# Antibody Fv designs against a DUF29 family protein from Cytophagales

Target sequence: MKRNWDELTATSYTDTVAELQATLEEKDYEQVAEGLQTLFSSISQELKRALRSQLSRLMMHIIKWKIQPEKRSGSWAVSILDARENIEEIMAEKPSLNQQYLAEIWEKTFAQATRKAEEETQQSSKLDRLTWQEVFDDEYSILKK

Starting Fv, heavy and light variable domains: VH: EVKLLESGPGLVQPSQTLSLTCTVSGFPLSLYKMSWVRQPPGKGLEWIAAIYVEGDTEYNSALKSRLSINRDTSKSQVFLKMNSLQTEDTAIYFCTRGEIGRKFAYWGPGTMVTVSS VL: DIQMTQSPPSLSASLGDKVTITCQASQDIALYLAWYQQKPGKAPRQLIRYISRLDLGTPSRFSGSGSGRDFSFSISNVASEDIASYYCLQSFDLYTFGAGTKLEIK

Modelled complex:
Amino acid sequence: MKRNWDELTATSYTDTVAELQATLEEKDYEQVAEGLQTLFSSISQELKRALRSQLSRLMMHIIKWKIQPEKRSGSWAVSILDARENIEEIMAEKPSLNQQYLAEIWEKTFAQATRKAEEETQQSSKLDRLTWQEVFDDEYSILKK
Amino acid sequence: EVKLLESGPGLVQPSQTLSLTCTVSGFPLSLYKMSWVRQPPGKGLEWIAAIYVEGDTEYNSALKSRLSINRDTSKSQVFLKMNSLQTEDTAIYFCTRGEIGRKFAYWGPGTMVTVSS
Amino acid sequence: DIQMTQSPPSLSASLGDKVTITCQASQDIALYLAWYQQKPGKAPRQLIRYISRLDLGTPSRFSGSGSGRDFSFSISNVASEDIASYYCLQSFDLYTFGAGTKLEIK
């Protein structure tokens, strides 16, 4: 029995797993393998989208931190920490979403984050780029000098 | 597959200069922070140097005057030099790859350096 | 420079015990405190990041707590595979490991 694994994964992961179990009971191992690969790909795409979103949020707050130093807040510091933590969790969950992948999306994500920061602050940013150290290593806190 | 492998002289005399090489594979060295960590026999871990993605370097302040970390990204190699060796510098020297989150995730097996007359 | 004072230097426990290791930083290090495990002859492995957050694959019997300068690491229901040395690490300003705690099972 041939299944539409793409449609199942788009609808419900729980239904997809149930159908994989039924397919395994039928001993149709080729379809089980096909369905598992489709499920893996669907979950991987969700993690990829989440990672890009978190990198954009992270960069946006760092840009705001740099262009509006007089408006620095605990809320911005927390947003930076939260985004870094979420990126770490996503990369641990899907190790192929690694620093090479972040490098591939870096310039586009920086451009998007710049536009968001300019909209929120109503200021033009003169930053040409963010370095790896600025995004992942530098401390952004109002508590420590 | 990520691999790190340290190489060095094994036995050296006091006052000499230590030169260590970490050869890496399975990742582009230019995209990762790299560190050296040492462990004297039967003792704890001590971070000693790092080189960052952008090429900046940092050193353990107690050792900074004697240390130099460099890399050659085209050869996938990280280098450590330590001048004016003393017997207290006897340790296993580890190369480690830094991850996002200030984590030491991948380690080489370490290379033993004995400083003795 | 930031110093980390870890105690005790060694522990002996029975299977199923709860053990606690402490670290004190010479200054406030915010959330930048991690705990590492090193089994004999092996490279260290991070168990806990950001004081209390378990890394993926860390058993739930491990826990961390604390704030500011004072931190604790606990193992509930100690198992034979927990035989190792344990280190705190501050990463607020550069890196400093604690001196370590060797855990042995009676």
């Amino acid at each position: 029995m041939k299944r539409n694994w793409d449609e199942l994964t788009a609808t419900s992961y729980t239904d997809t797993v149930a159908e994989l179990q039924a397919t395994l009971e039928e001993k149709d191992y080729e379809q089980v393998a096909e369905g598992l690969q489709t499920l893996f790909s669907s979950i991987s795409q969700e993690l990829k989208r989440a990672l890009r979103s978190q990198l954009s949020r992270l960069m946006m707050h760092i840009i705001k931190w740099k262009i509006q130093p007089e408006k620095r807040s605990g809320s911005w510091a927390v947003s930076i920490l939260d985004a870094r933590e979420n990126i770490e969790e996503i990369m641990a969950e899907k190790p192929s979403l690694n620093q090479q992948y972040l490098a591939e999306i870096w310039e586009k994500t920086f451009a998007q984050a710049t536009r968001k920061a300019e909209e929120e602050t109503q200021q033009s940013s003169k930053l040409d780029r963010l370095t790896w150290q600025e995004v992942f290593d530098d401390e952004y806190s109002i508590l420590k000098k | 597959e990520v691999k790190l492998l340290e190489s060095g002289p094994g036995l050296v005399q006091p006052s000499q200069t230590l030169s260590l090489t970490c050869t890496v594979s399975g990742f582009p060295l230019s995209l990762y922070k790299m560190s050296w960590v040492r462990q004297p026999p039967g003792k704890g871990l001590e971070w000693i140097a790092a080189i960052y993605v952008e090429g900046d370097t940092e050193y353990n302040s107690a050792l900074k005057s004697r240390l130099s970390i460099n890399r050659d990204t085209s050869k996938s190699q990280v280098f450590l030099k330590m001048n004016s060796l003393q017997t207290e510098d006897t340790a296993i020297y580890f190369c480690t790859r830094g991850e996002i989150g200030r984590k030491f995730a991948y380690w080489g097996p370490g290379t033993m350096v004995t400083v003795s007359s | 420079d930031i110093q980390m004072t870890q105690s005790p230097p060694s522990l002996s426990a029975s299977l199923g015990d709860k053990v606690t290791i402490t670290c004190q930083a010479s200054q406030d290090i915010a959330l930048y405190l991690a705990w590492y495990q090193q089994k004999p002859g092996k490279a260290p492995r991070q168990l806990i990041r950001y004081i209390s957050r378990l890394d993926l694959g860390t058993p739930s019997r491990f826990s961390g707590s604390g704030s500011g300068r004072d931190f604790s690491f606990s193992i509930s229901n100690v198992a034979s595979e927990d035989i190792a040395s344990y280190y705190c690490l501050q990463s607020f300003d550069l890196y400093t490991f604690g001196a370590g705690t060797k855990l042995e099972i009676k």

The starting Fv lay across a largely helical site. Its heavy chain met a hydrophobic patch formed by target Met91, Trp132 and Phe136, with Gln99 and Gln100 alongside. The surroundings were acidic: the heavy chain reached target Asp137, while the light chain reached Glu85, Glu88, Glu89 and the loop residue Glu139.

All structures and effects on binding were computationally predicted, not measured. Numbering is sequential along each chain, and "the parent" means the best design at that point.

## 1. Light p.Tyr32Lys

Light Tyr32, in CDR-L1, packed against target Glu139 and hydrogen-bonded to it. With lysine in its place, the design was predicted to bind about as strongly as the parent, which was kept.

Lys32 formed a salt bridge with Glu139 and a hydrogen bond to the target Asp137 backbone, but sat near the like-charged target Arg84. Heavy Lys103 also took over the Asp137 salt bridge from heavy Lys33. Gains and losses probably cancelled.

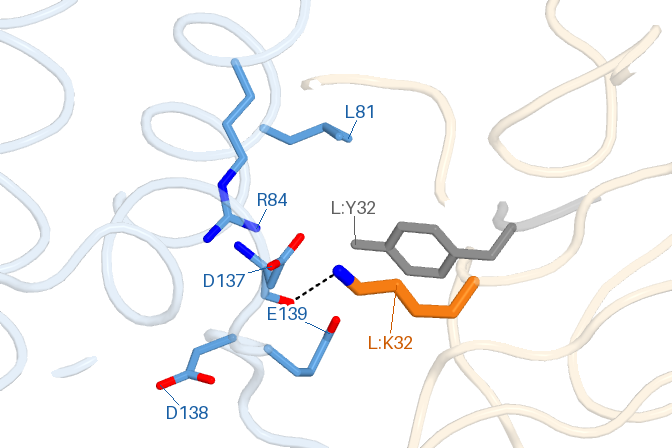
Light p.Tyr32Lys with target Arg84, Asp137 and Glu139; close-ups show the old side chain in gray, the new one in orange and target residues in blue. Throughout, dashed lines are the polar contacts of just the one model drawn; the text follows the consensus of the predictions, so the two can differ.

## 2. Heavy p.Ile100His

Heavy Ile100, in CDR-H3, rested against target Glu88, Met91, Gln99, Trp132 and Phe136. For histidine here, the computed verdict was strongly unfavorable, and the parent stood.

The design could not be placed on the target with confidence, so its contacts were unknown. A flat, polar ring was probably a poor substitute for a branched hydrocarbon on this hydrophobic patch.

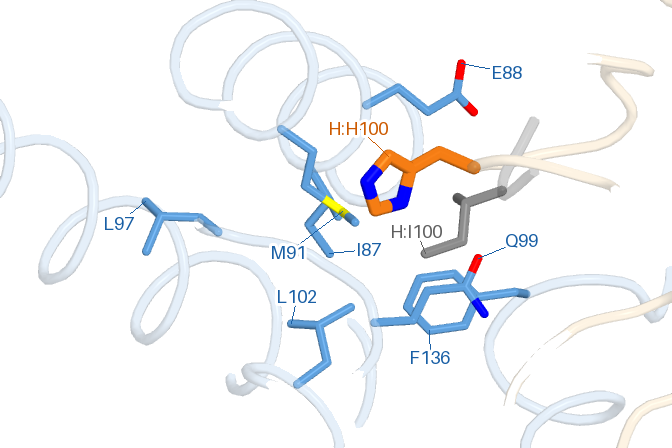
Heavy p.Ile100His laid onto the parent's pose, with target Glu88, Met91, Gln99 and Phe136.

## 3. Heavy p.Leu31Arg

Heavy Leu31, in CDR-H1, packed against target Gln100 and Ala103, and its backbone hydrogen-bonded to Gln99. Replacing it with arginine greatly impaired predicted binding, and the change was dropped.

No reliable binding arrangement emerged. Leucine's partners were all uncharged, so arginine may have brought a charge with nothing to pair with while giving up nonpolar packing.

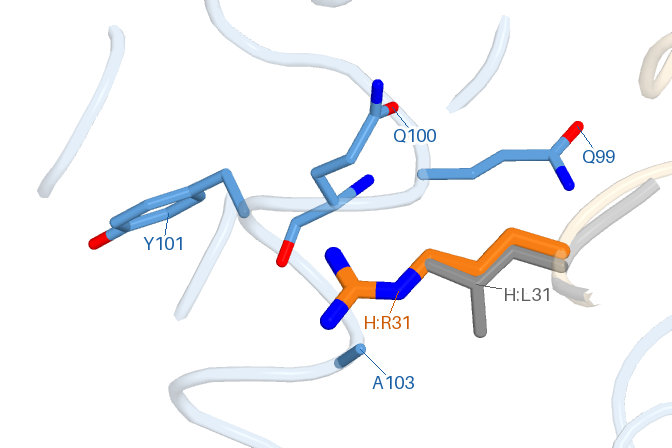
Heavy p.Leu31Arg laid onto the parent's pose, with target Gln99, Gln100 and Ala103.

## 4. Heavy p.Ile100Glu

Glutamate replaced heavy Ile100 on the patch around target Met91, Trp132 and Phe136. The prediction marked this as sharply affinity-reducing, and isoleucine stayed.

The model again left the Fv's position uncertain. Burying a carboxylate among hydrophobic residues is costly, and nearby target Glu88 could have added repulsion.

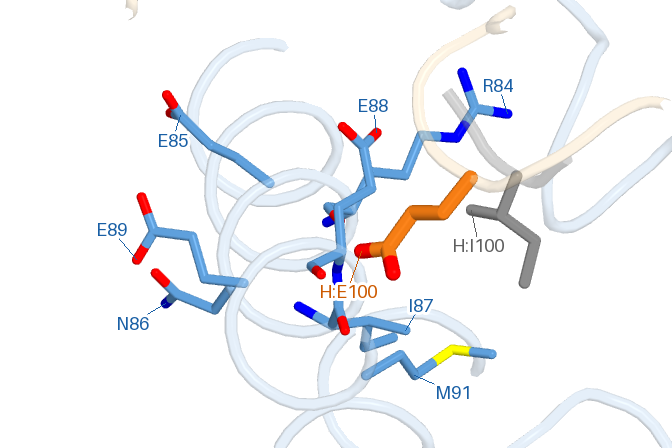
Heavy p.Ile100Glu laid onto the parent's pose, with target Arg84, Glu85, Glu88 and Met91.

## 5. Heavy p.Leu31Asn

Asparagine, similar in size but polar, replaced heavy Leu31 beside target Gln99, Gln100 and Ala103. Predicted affinity declined steeply from the parent, which remained in place.

The backbone hydrogen bond to Gln99 survived, but the packing against Gln100 and Ala103 disappeared. Together with the arginine result, this suggested that the position needed a substantial nonpolar surface as well as its backbone bond.

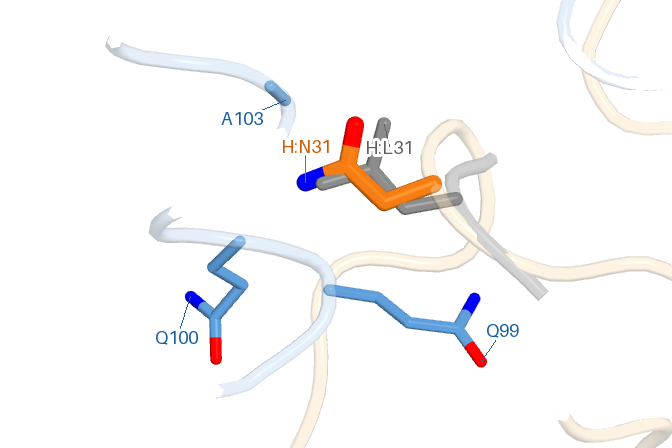
Heavy p.Leu31Asn with target Gln99, Gln100 and Ala103.

## 6. Heavy p.Ile100Leu

Heavy Ile100, which spanned target Glu88, Gln99 and the hydrophobic patch, was replaced by its isomer leucine. The design was expected to bind less strongly than the parent and was set aside.

Leu100 still packed against Met91, Gln99, Trp132 and Phe136 but no longer reached Glu88. The loss was milder than with histidine or glutamate, suggesting that hydrophobicity met part of the requirement and isoleucine's branching supplied a better fit.

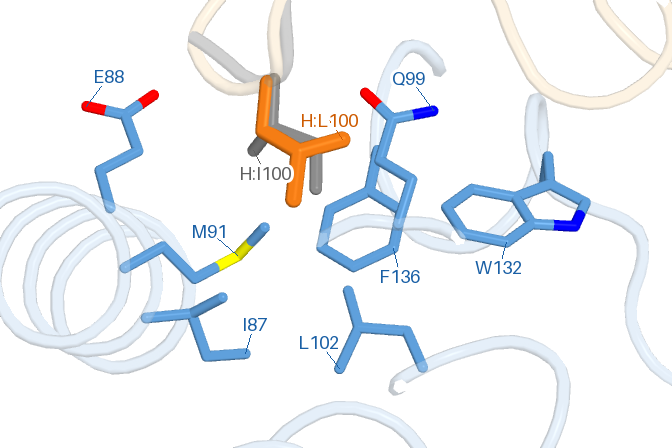
Heavy p.Ile100Leu with target Glu88, Met91, Trp132 and Phe136.

## 7. Light p.Tyr32Asn

Asparagine replaced light Tyr32, the ring that leaned on and hydrogen-bonded to target Glu139. The computed verdict was neutral, so the parent was retained.

Asn32 preserved the hydrogen bond without the packing. Elsewhere, heavy Lys103 gained a salt bridge to target Asp137, while heavy Ile100 lost touch with Trp132, among other shifts. As with lysine, a polar link to Glu139 appeared sufficient.

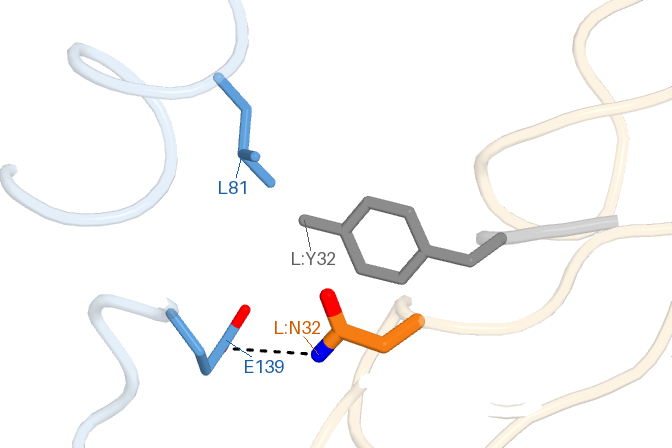
Light p.Tyr32Asn with target Leu81 and Glu139.

## 8. Heavy p.Lys33Arg

Heavy Lys33, in CDR-H1, formed a salt bridge with target Asp137. Exchanging it for arginine did not appreciably move predicted binding, and lysine was kept.

Arg33 made no consistent contact with the target despite carrying the same charge. The salt bridge, also lost without net cost in design 1, probably contributed little.

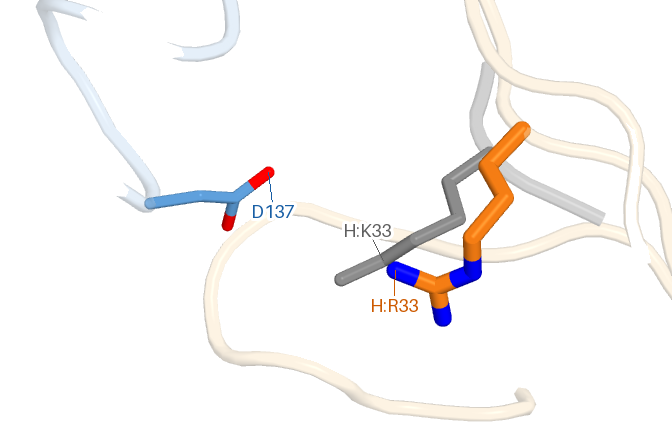
Heavy p.Lys33Arg with target Asp137.

## 9. Heavy p.Tyr52Arg

Heavy Tyr52, in CDR-H2, only grazed target Asp137. Its replacement by arginine was predicted to be affinity-enhancing, and this design became the parent.

Arg52 packed against target Gln133, and heavy Arg102 no longer sat close to the like-charged target Arg84. A long, positive side chain plausibly suited the acidic surface around Asp137, although the direct contact it gained here was packing.

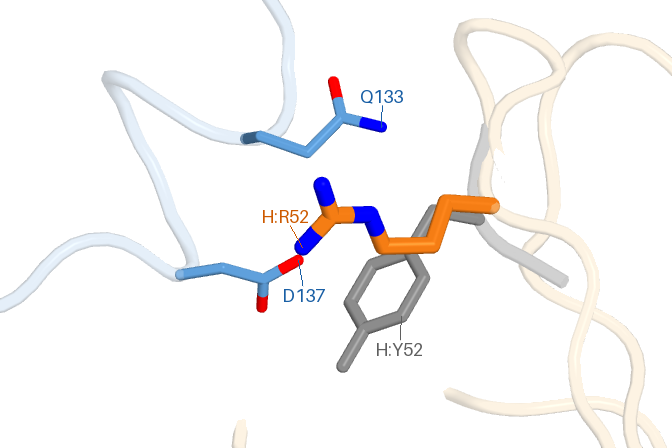
Heavy p.Tyr52Arg with target Gln133 and Asp137.

## 10. Light p.Tyr32Arg

In the new parent, light Tyr32 still packed against and hydrogen-bonded to target Glu139. With arginine there, computed affinity showed no real departure from the parent, and tyrosine stayed.

Much like lysine, Arg32 formed a salt bridge with Glu139 and bonded to the target Asp137 backbone while approaching Arg84. Repulsion may have offset the attraction. Every residue tried here kept a polar link to Glu139, which could explain the position's tolerance.

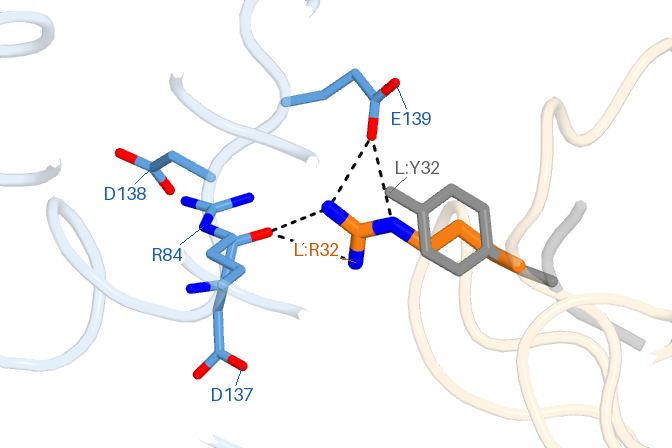
Light p.Tyr32Arg with target Arg84, Asp137 and Glu139.

## 11. Heavy p.Glu54Gln

In the parent, heavy Glu54 of CDR-H2 formed a salt bridge with target Arg129, hydrogen-bonded to the Trp132 backbone and packed against Thr131 and Gln133. The glutamine design was predicted to bind less strongly and was not carried forward.

Gln54 kept the packing but lost both polar interactions, and heavy Arg102 returned to the vicinity of target Arg84. Because glutamine nearly matches glutamate in shape, the missing negative charge was the likely cause.

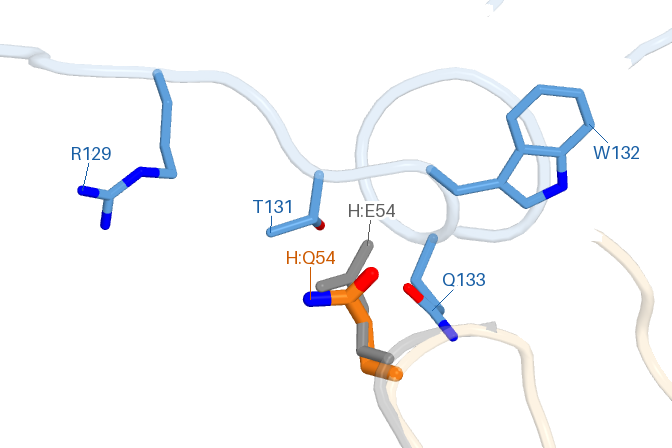
Heavy p.Glu54Gln with target Arg129, Thr131, Trp132 and Gln133.

## 12. Heavy p.Asp56Glu

Heavy Asp56, also in CDR-H2, hydrogen-bonded to target Gln133. For the longer glutamate, the modelled verdict was neutral, leaving the parent unchanged.

Glu56 merely brushed Gln133. The hydrogen bond was apparently dispensable, perhaps because water could satisfy the same groups.

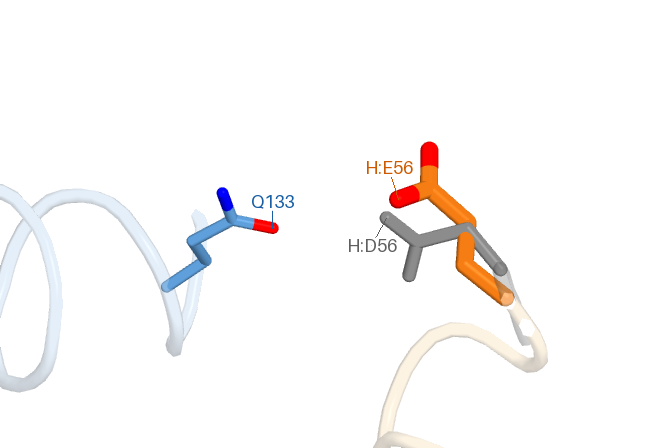
Heavy p.Asp56Glu with target Gln133.

## 13. Light p.Ser91His

Light Ser91, in CDR-L3, had no lasting contact with the target. Replacing it with histidine improved predicted binding, and this design became the parent, with heavy Arg52 retained.

His91 hydrogen-bonded to target Glu139. The larger side chain probably bridged a gap that serine could not, adding an interaction without sacrificing an existing one.

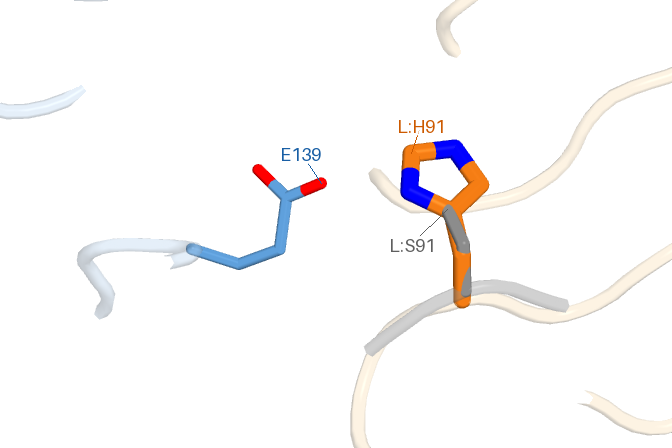
Light p.Ser91His with target Glu139, the earlier binder laid onto the new pose.

## 14. Heavy p.Leu31Trp

Heavy Leu31 now packed against target Gln100 and kept its backbone hydrogen bond to Gln99. Tryptophan in its place was computed to be roughly affinity-neutral, so leucine remained.

Trp31 retained that bond and spread across target Asn98, Gln99 and Gln100. However, heavy Tyr32 lost its packing on Gln99, and heavy Ile100 traded Met91 for Glu88. The ring seemed to supply the nonpolar surface that arginine and asparagine did not, with shifts nearby offsetting any gain.

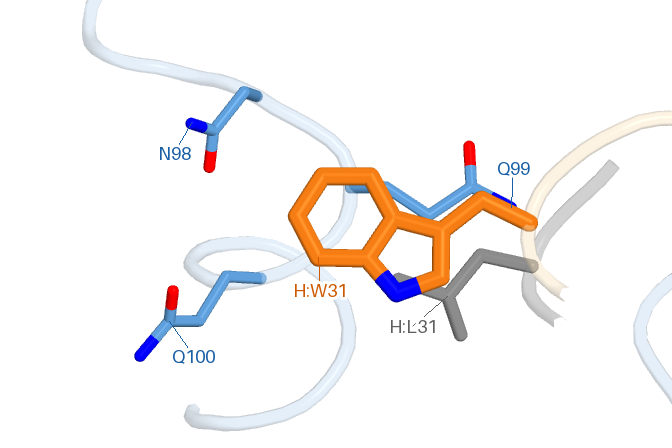
Heavy p.Leu31Trp with target Asn98, Gln99 and Gln100.

## The resulting Fv

Design 13 was the best overall, carrying heavy p.Tyr52Arg / light p.Ser91His. It was predicted to bind far better than the starting Fv, with a confidently modelled interface. In this complex, heavy Arg52 also formed salt bridges with target Asp137 and Asp138, and heavy Lys103 did so with Asp137 and Glu139.

Final sequence: VH: EVKLLESGPGLVQPSQTLSLTCTVSGFPLSLYKMSWVRQPPGKGLEWIAAIRVEGDTEYNSALKSRLSINRDTSKSQVFLKMNSLQTEDTAIYFCTRGEIGRKFAYWGPGTMVTVSS VL: DIQMTQSPPSLSASLGDKVTITCQASQDIALYLAWYQQKPGKAPRQLIRYISRLDLGTPSRFSGSGSGRDFSFSISNVASEDIASYYCLQHFDLYTFGAGTKLEIK

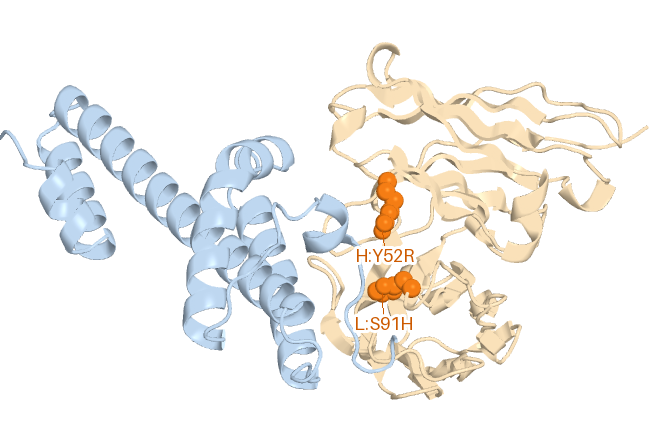
The whole final complex, with the target in pale blue, the Fv in pale orange and the side chains that differ from the start as orange spheres.

## What the predictions favor for this target

The predictions favored nonpolar anchors surrounded by well-matched polar contacts. Heavy position 100 did best with isoleucine against target Met91, Trp132 and Phe136. Heavy position 31 needed a sizeable hydrophobic side chain, leucine or tryptophan, beside target Gln99 and Gln100. Heavy position 54 preferred a negative charge facing target Arg129.

The predicted gains came from positions that had made little or no contact: arginine at heavy 52, beside target Gln133, Asp137 and Asp138, and histidine at light 91, bonding to Glu139. Light 32, heavy 33 and heavy 56 tolerated the replacements tried but gained nothing, even when a salt bridge was added at light 32.

The changes to avoid were small polar or charged residues at heavy 31, histidine, glutamate or even leucine at heavy 100, and loss of the charge at heavy 54.